# Fitting a nanobody to FliW

How can a nanobody cover a hydrophobic patch while satisfying the charged side chains and exposed backbone around it? This site on the flagellar assembly factor FliW poses that problem, with aliphatic, aromatic and charged residues sharing a surface made largely of loops.

Target sequence: MELQTSRFGTITVEEDMIYSFSNGIPGFEGENSFILISPEEDKPLSYLQSVNNGDLAFIITDPFVFYPEYDFELPESAIADLEIESVDQVIIQSIISINGDMEAATMNLIAPIVINTNNRVGKQVVLGNVSYTTKHPLFALADK

Starting nanobody: EVKLVESGGGLVQPGGSLRLSCAASGGTSNVISTGWYRQTPGKQRDLVADIYVRGYLKYGDSVKGRFTISRDNTKNTVYLQMNSLKPEDTAVYYCARVDWVEINGYYEVESYWGQGTQVTVSS

Folding the sequences together gives this model.
């Protein structure tokens, strides 16, 4: 099928590209189908694009290339919901938020996007008993 | 108009060392990563080493333990120290930089490439 998007124009969506978020994403619970768009294969940033709302896309990234010490355990409910059988099935992504300038961009480390690539099911998982927040800086301003 | 200038390539014997430099000028302060790729004729560019804005380092499997990437922010320069060089390291080495930019109201990544520097390892 074809999807009209604000960011990417018209894109062709095959059924095997779609990731199912049965509970949506917090704040967007009605959005249950997404595709992953990586403009270039080796780029650190990607987009989680809603299939049903062409105006909705989340900017996501691999948190481990920015915060190598990032570490957490998935709740058993998330493991069950995502039908995870091994770590090889799992992709972890963090949503990026921009509050004004791009230099002030932050990553949500307390609520990662967790995707099982084997069955293409995803969930935003809110972590318990961690010190992470929704606003970890993407850029190290002191290094500039 | 980001400009990347590689230097330090050349001819070296197996087991030798070279240090590549990538000097950058222009562009945004929103650099995500800078690194090195290499290419032999007829093949795709392969990742050699990458250094991310917060200091995370990534290496290609064939160069781990032999090559070291580093950065001098005061000179806006990224270096590749290549030790224990082998004939299979012969390639054109390209500096590549990834910036986060705003294009037409959207946030995008943009890649910039240098012209490349030849490294030849032969007896």
């Amino acid at each position: 099928m074809e999807l009209q998007t604000s960011r990417f124009g018209t894109i062709t969506v095959e059924e095997d590209m779609i990731y199912s978020f049965s509970n949506g994403i917090p704040g967007f619970e009605g959005e249950n189908s997404f595709i992953l768009i990586s403009p270039e294969e080796d780029k650190p940033l990607s987009y989680l694009q809603s299939v049903n709302n062409g105006d909705l896309a989340f900017i996501i990234t691999d948190p481990f290339v920015f915060y190598p010490e990032y570490d957490f355990e998935l709740p058993e409910s998330a493991i069950a919901d995502l039908e995870i059988e091994s770590v090889d099935q799992v992709i972890i992504q963090s949503i990026i938020s921009i509050n004004g300038d791009m230099e002030a961009a932050t990553m949500n480390l307390i609520a990662p996007i967790v995707i099982n690539t084997n069955n293409r099911v995803g969930k935003q998982v809110v972590l318990g008993n961690v010190s992470y927040t929704t606003k970890h800086p993407l850029f190290a301003l002191a290094d500039k | 108009e980001v400009k990347l200038v590689e230097s330090g390539g050349g001819l070296v014997q197996p087991g030798g060392s070279l240090r590549l430099s990538c000097a950058a000028s222009g562009g945004t302060s929103n650099v995500i990563s800078t690194g090195w790729y290499r290419q032999t004729p007829g093949k795709q560019r392969d990742l050699v080493a990458d250094i991310y804005v917060r200091g995370y380092l990534k290496y290609g499997d064939s160069v781990k333990g032999r090559f070291t990437i580093s950065r001098d922010n005061t000179k806006n320069t990224v270096y590749l120290q290549m030790n224990s060089l082998k004939p299979e390291d012969t390639a054109v080495y390209y500096c590549a930089r990834v910036d986060w930019v705003e294009i037409n109201g959207y946030y995008e990544v943009e890649s910039y490439w240098g012209q490349g520097t030849q490294v030849t390892v032969s007896s």

All structures and binding outcomes here are computed predictions, and none comes from an experiment. Residues are numbered sequentially along each chain, not by an antibody scheme. Each mutant is made from, and compared with, the best binder so far, called the reference.

## 1. Y52N

What does Y52N do in CDR2?

Result: Predicted binding is weaker, and the starting design remains the reference. Tyrosine lies against target P44 and V65, whereas the asparagine mutant cannot be placed with confidence. A short polar amide probably covers these nonpolar residues poorly.

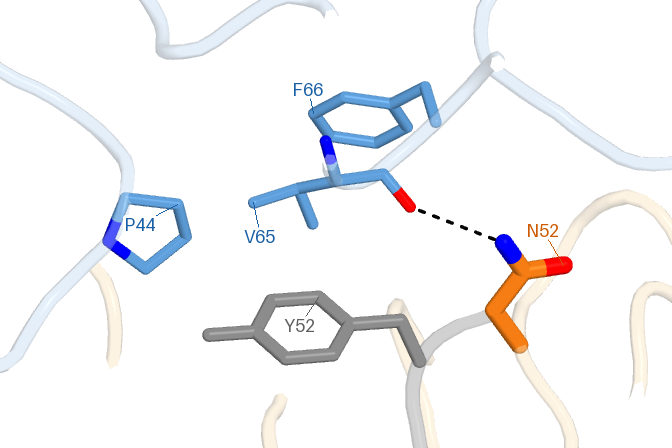
Y52N beside target P44, V65 and F66, with the old side chain gray, the new one orange and target residues blue. In every panel, a dashed line is a polar contact in that particular model; the discussion ignores those that don't recur across predictions.

## 2. N30S+S111D

How does N30S+S111D, spanning CDR1 and CDR3, fare?

Result: The pair is predicted to be deleterious. In the reference, binder N30 touches target M102, E103 and F139, and binder S111 hydrogen-bonds to target E40. The mutant has no reliable pose. Aspartate might repel that glutamate, but this comparison cannot separate the substitutions.

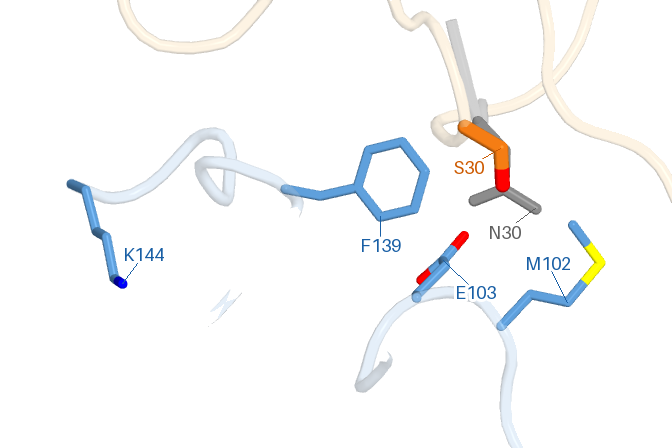
N30S near target M102, E103, F139 and K144.

## 3. N30S

What happens with N30S alone?

Result: It is predicted to be neutral, and the reference stays. Serine keeps the contact with target F139 and gives up M102 and E103 at no apparent cost. This points to S111D, alone or in combination, as the previous mutant's liability.

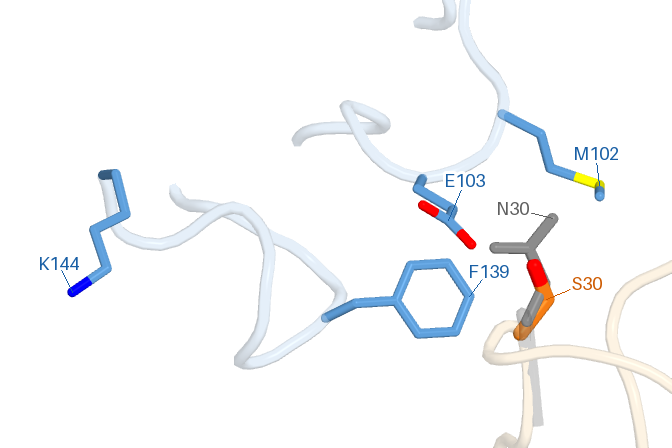
N30S with target M102, E103, F139 and K144.

## 4. W100L

What follows from W100L in CDR3?

Result: Predicted binding is stronger, and this mutant becomes the reference. Tryptophan reaches across target L45, I59, I96, I98, M102, A105, L138 and F139. Leucine retains only I98, M102 and F139, while binder E102 gains contact with target M102. The bulky indole may crowd this hydrophobic pocket, so touching more residues need not mean fitting better.

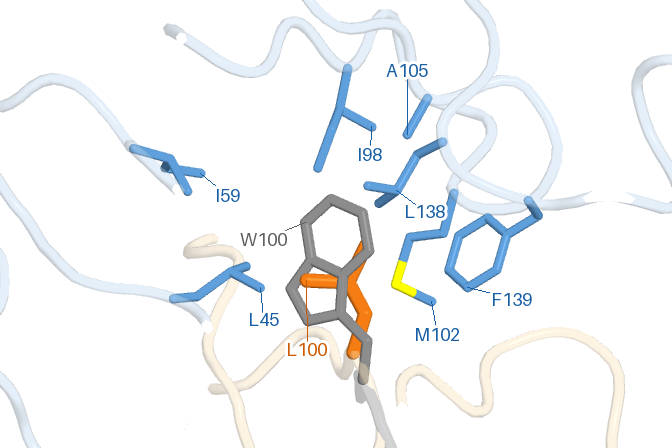
W100L among target L45, I59, I98, M102, A105, L138 and F139.

## 5. Y56R

How does the CDR2 substitution Y56R compare?

Result: The modelled interface deteriorates. Tyrosine rests on target V65 and P68; arginine keeps V65 and hydrogen-bonds to the F64 backbone but leaves P68. Elsewhere, target K43 trades its hydrogen bond with binder S111 for one with binder Y37, and binder V98 loses target P44. A ring against proline seems worth more than the new polar contact.

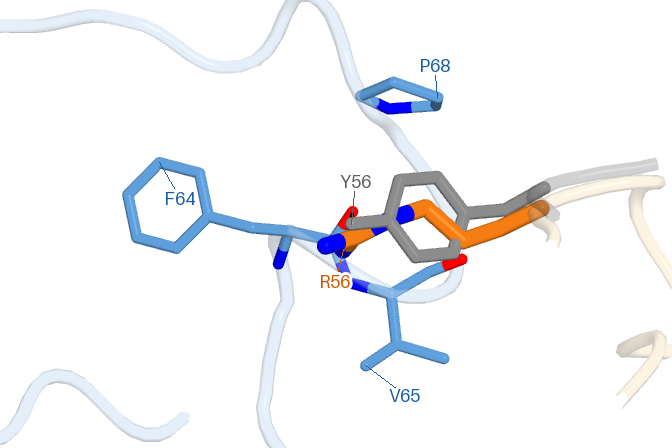
Y56R beside target F64, V65 and P68.

## 6. Y56W+E102Y

What is the effect of Y56W+E102Y, in CDR2 and CDR3?

Result: This mutant is predicted to bind far worse. The reference sets binder Y56 against target V65 and P68, and binder E102 against target M102, but the mutant yields no dependable complex. Both substitutions add bulk, and either could be responsible.

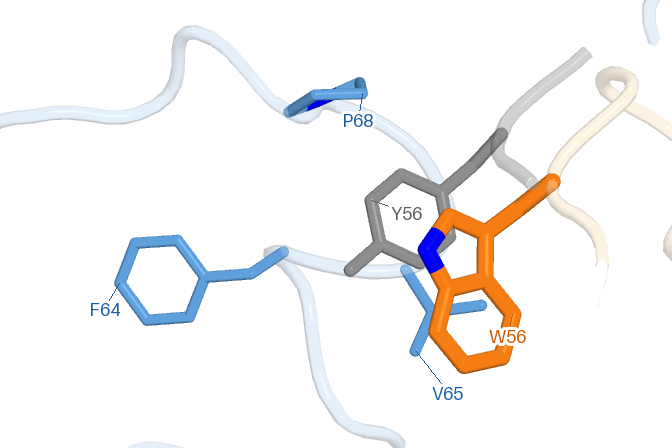
Y56W near target F64, V65 and P68.

## 7. Y52I+V101I

Where does Y52I+V101I, placing isoleucines in CDR2 and CDR3, rank?

Result: It is far inferior by the score. Binder Y52 ordinarily meets target P44 and V65, while binder V101 only grazes target M102. The mutant's placement is uncertain. A need for the aromatic ring would agree with Y52N, although V101I may contribute.

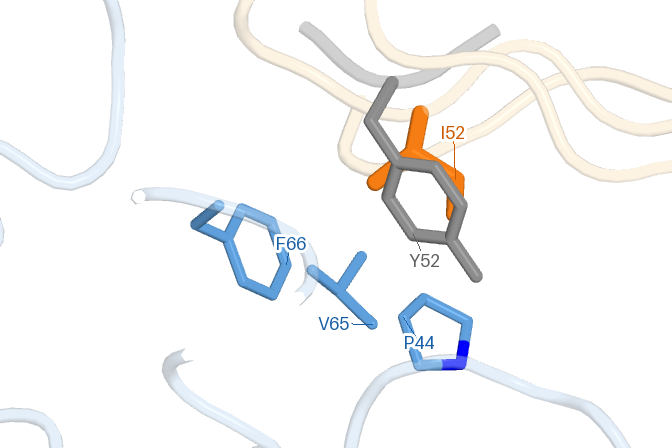
Y52I beside target P44, V65 and F66.

## 8. V31A+Y107F

What comes of trimming CDR1 and CDR3 with V31A+Y107F?

Result: Predicted binding is weaker. Binder position 31 just brushes target F139 with either side chain. At binder position 107, phenylalanine keeps target I98 and M102, but the main chain's hydrogen bonds to target R7 and Y47 disappear. Packing also rearranges elsewhere, with binder I32 exchanging target P44 for L138. Since the lost bonds do not use the tyrosine hydroxyl, the loops may have shifted, through either substitution.

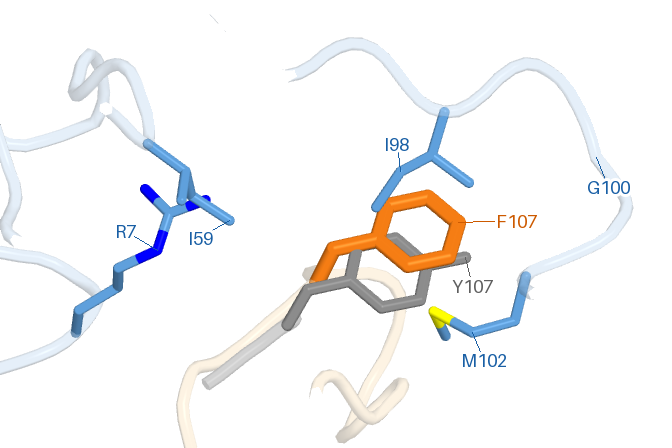
Y107F among target R7, I59, I98, G100 and M102.

## 9. R54F

How does CDR2 respond to R54F?

Result: The substitution is predicted to be strongly deleterious. Arginine lies along target F66, Y67 and A140, hydrogen-bonds to the F139 backbone and forms a salt bridge with D143. Phenylalanine can supply neither polar interaction, which may explain why no convincing pose emerges.

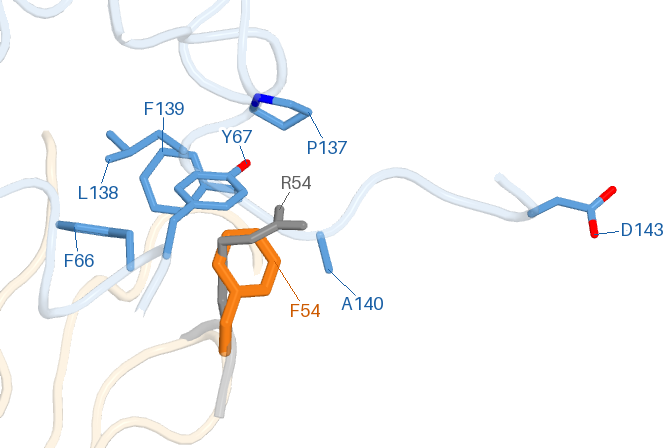
R54F with target F66, Y67, F139, A140 and D143.

## 10. I32L+S33V

What do the adjacent CDR1 substitutions I32L+S33V do?

Result: The modelled interface improves greatly, and both join W100L in the new reference. Leucine keeps isoleucine's contacts with target P44, L45, F66 and F139 and adds L138. Valine reaches target P44, where serine has no steady partner, although binder Y52 loses that proline. The pair plausibly makes a better-fitting hydrophobic surface, but this mutant cannot divide the credit.

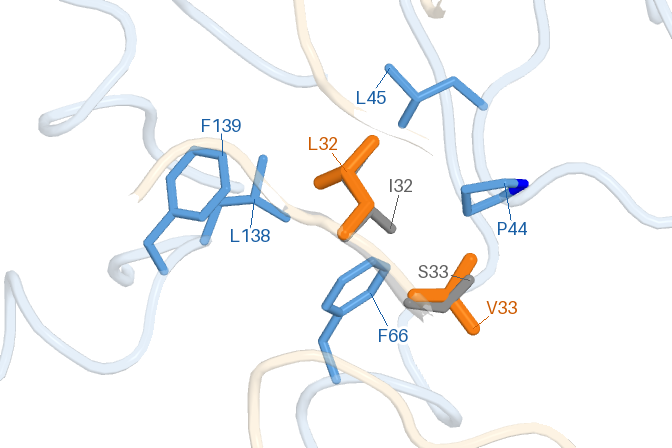
I32L+S33V against target P44, L45, F66, L138 and F139.

## 11. R54N

What if CDR2 takes a polar amide through R54N?

Result: Predicted binding is much weaker, with no trustworthy pose. In this reference, arginine hydrogen-bonds to the backbone of target F66 and F139 and touches F66, Y67 and A140. Asparagine can donate hydrogen bonds but is short and uncharged. Together with R54F, this suggests a need for both reach and donor groups, perhaps also charge.

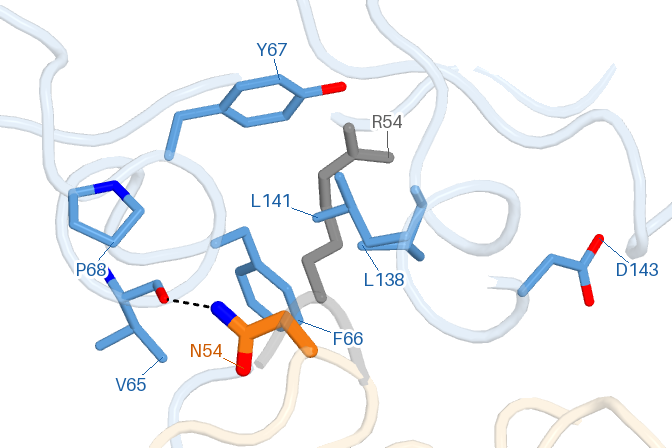
R54N near target V65, F66, Y67, P68 and D143.

## 12. L32W

How does a larger CDR1 side chain, L32W, perform?

Result: The mutant is predicted to bind far worse. Leucine nestles among target P44, L45, F66, L138 and F139. Tryptophan is probably too large for that space, though the predicted complex is too uncertain to locate a clash.

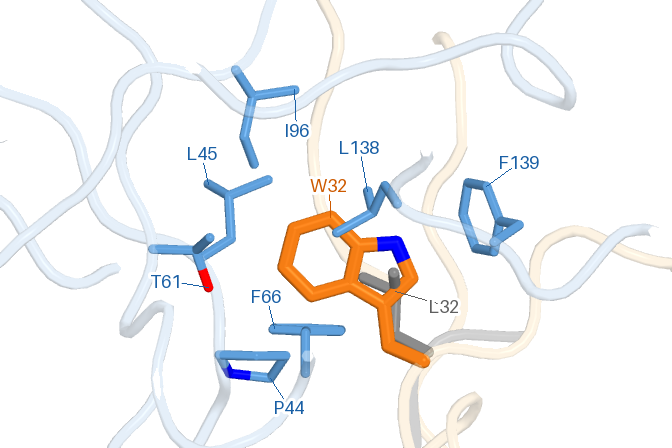
L32W among target P44, L45, F66, L138 and F139.

## 13. L100W

What happens when L100W returns tryptophan to CDR3?

Result: The modelled interface deteriorates sharply. Beyond leucine's partners, tryptophan again reaches target L45, I59, I96, A105 and L138. Meanwhile, binder L32 loses target L138 and binder N30 loses target M102. The indole appears to compete with CDR1 for the same surface.

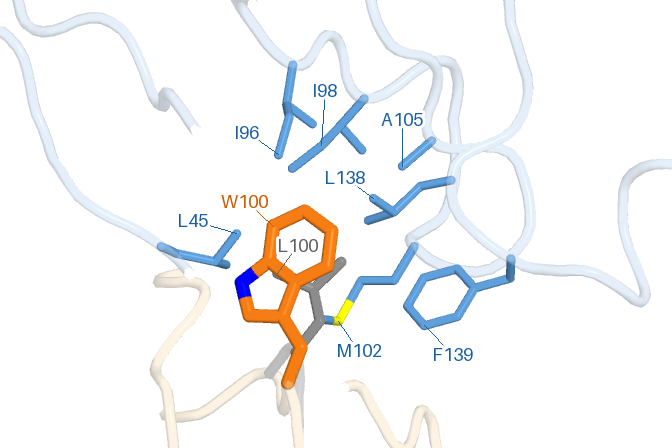
L100W among target L45, I96, I98, M102, A105, L138 and F139.

## 14. L100F

How does a single ring fare there, in L100F?

Result: It is inferior by the score, so leucine stays. Phenylalanine keeps target I98, M102 and F139 and adds L45 and L138. The penalty is smaller than tryptophan's, consistent with a cost that grows with aromatic bulk.

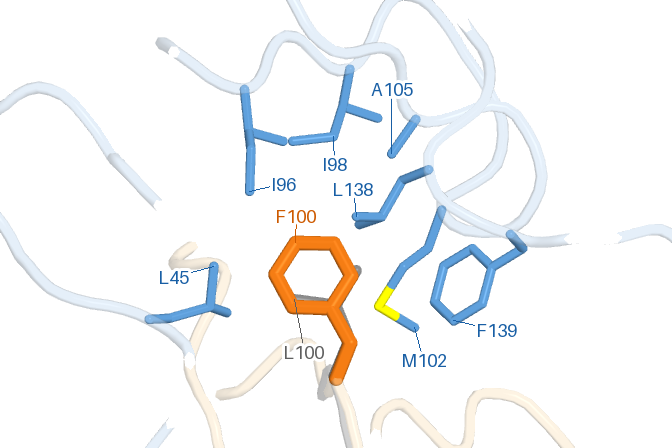
L100F beside target L45, I98, M102, L138 and F139.

## 15. L32I+Y107F

What does L32I+Y107F do across CDR1 and CDR3?

Result: The combination is predicted to be highly deleterious. Isoleucine loses target P44, as do binder V33 and V98. Phenylalanine still touches target I98 and M102 but lacks tyrosine's hydrogen bond to the G100 backbone and its main-chain bond to R7. Binder R54 also loses its bond to the target F139 backbone. Either substitution could drive the decline.

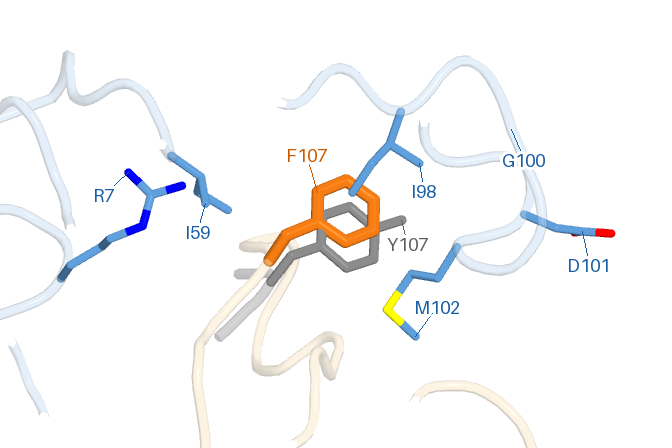
Y107F near target R7, I98, G100, D101 and M102.

## 16. L32I

How does L32I behave by itself?

Result: Predicted binding is far weaker. Isoleucine keeps target L45, F66, L138 and F139, but both it and binder V98 lose target P44. Target K43 leaves binder S111 for binder Y37 and D50, and even a salt bridge with the latter does not compensate. Leucine and isoleucine are isomers, so the position of the branch probably governs the fit. The previous mutant's large decline therefore need not involve Y107F.

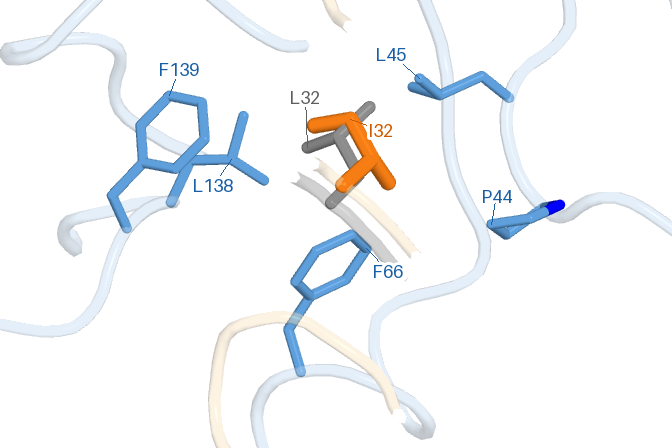
L32I against target P44, L45, F66, L138 and F139.

## 17. V33A

What is the effect of shortening the next CDR1 residue with V33A?

Result: This mutant is far inferior by the score. Valine touches target P44, whereas alanine makes no lasting target contact, presumably because a methyl group falls short. Both binder L32 and V33 thus appear to matter individually.

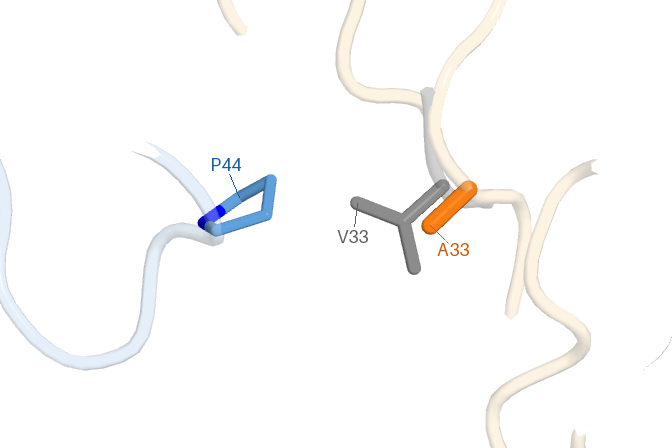
V33A beside target P44.

## 18. V109D

What does introducing a charge into CDR3 with V109D do?

Result: It is predicted to be beneficial, and the mutant becomes the reference. Valine contacts only target L45. Aspartate keeps that contact, hydrogen-bonds to the L45 backbone, and lies against target K43, bonding to it through its own main chain. Binder S111 switches from target E40 and K43 to D42, which binder framework residue W113 now touches, and binder Y106 gains a hydrogen bond to target S6. Aspartate seems to suit the exposed backbone and nearby positive charge of this target loop.

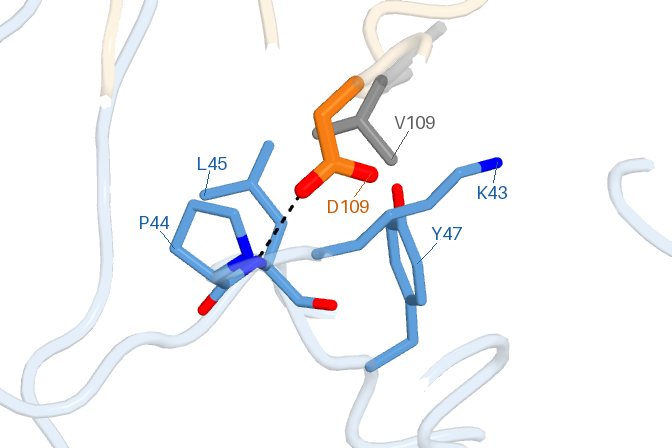
V109D with target K43, P44, L45 and Y47.

## What FliW wants from a binder

The best design carries I32L+S33V+W100L+V109D. Its interface is confidently modelled, and its predicted binding is far stronger than the starting nanobody's.

Final sequence: EVKLVESGGGLVQPGGSLRLSCAASGGTSNVLVTGWYRQTPGKQRDLVADIYVRGYLKYGDSVKGRFTISRDNTKNTVYLQMNSLKPEDTAVYYCARVDLVEINGYYEDESYWGQGTQVTVSS

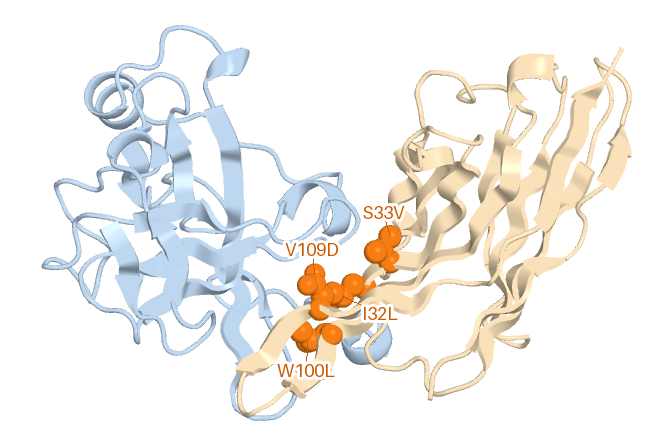
The whole final complex, with the target pale blue, the binder pale orange and side chains that differ from the start as orange spheres.

On the hydrophobic patch, the predictions favor medium-sized aliphatic side chains. Binder L32 fits among target P44, L45, F66, L138 and F139, binder V33 covers target P44, and binder L100 meets target I98, M102 and F139.

Around it, they favor binder tyrosines at 52 and 56 beside target V65, a long arginine at 54 to reach target backbone and D143, and aspartate at 109 against target K43 and L45. Binder Y107 is reasonable to keep, though it is never changed alone, and binder position 30 accepts serine in the starting design.

In the binder, the predictions disfavor aromatic bulk at 100, tryptophan or isoleucine at 32, alanine at 33, and the tested replacements of Y52, R54 and Y56; aspartate at 111 is also suspect. Overall, they reward matching shape and well-placed hydrogen bonds more than side-chain size.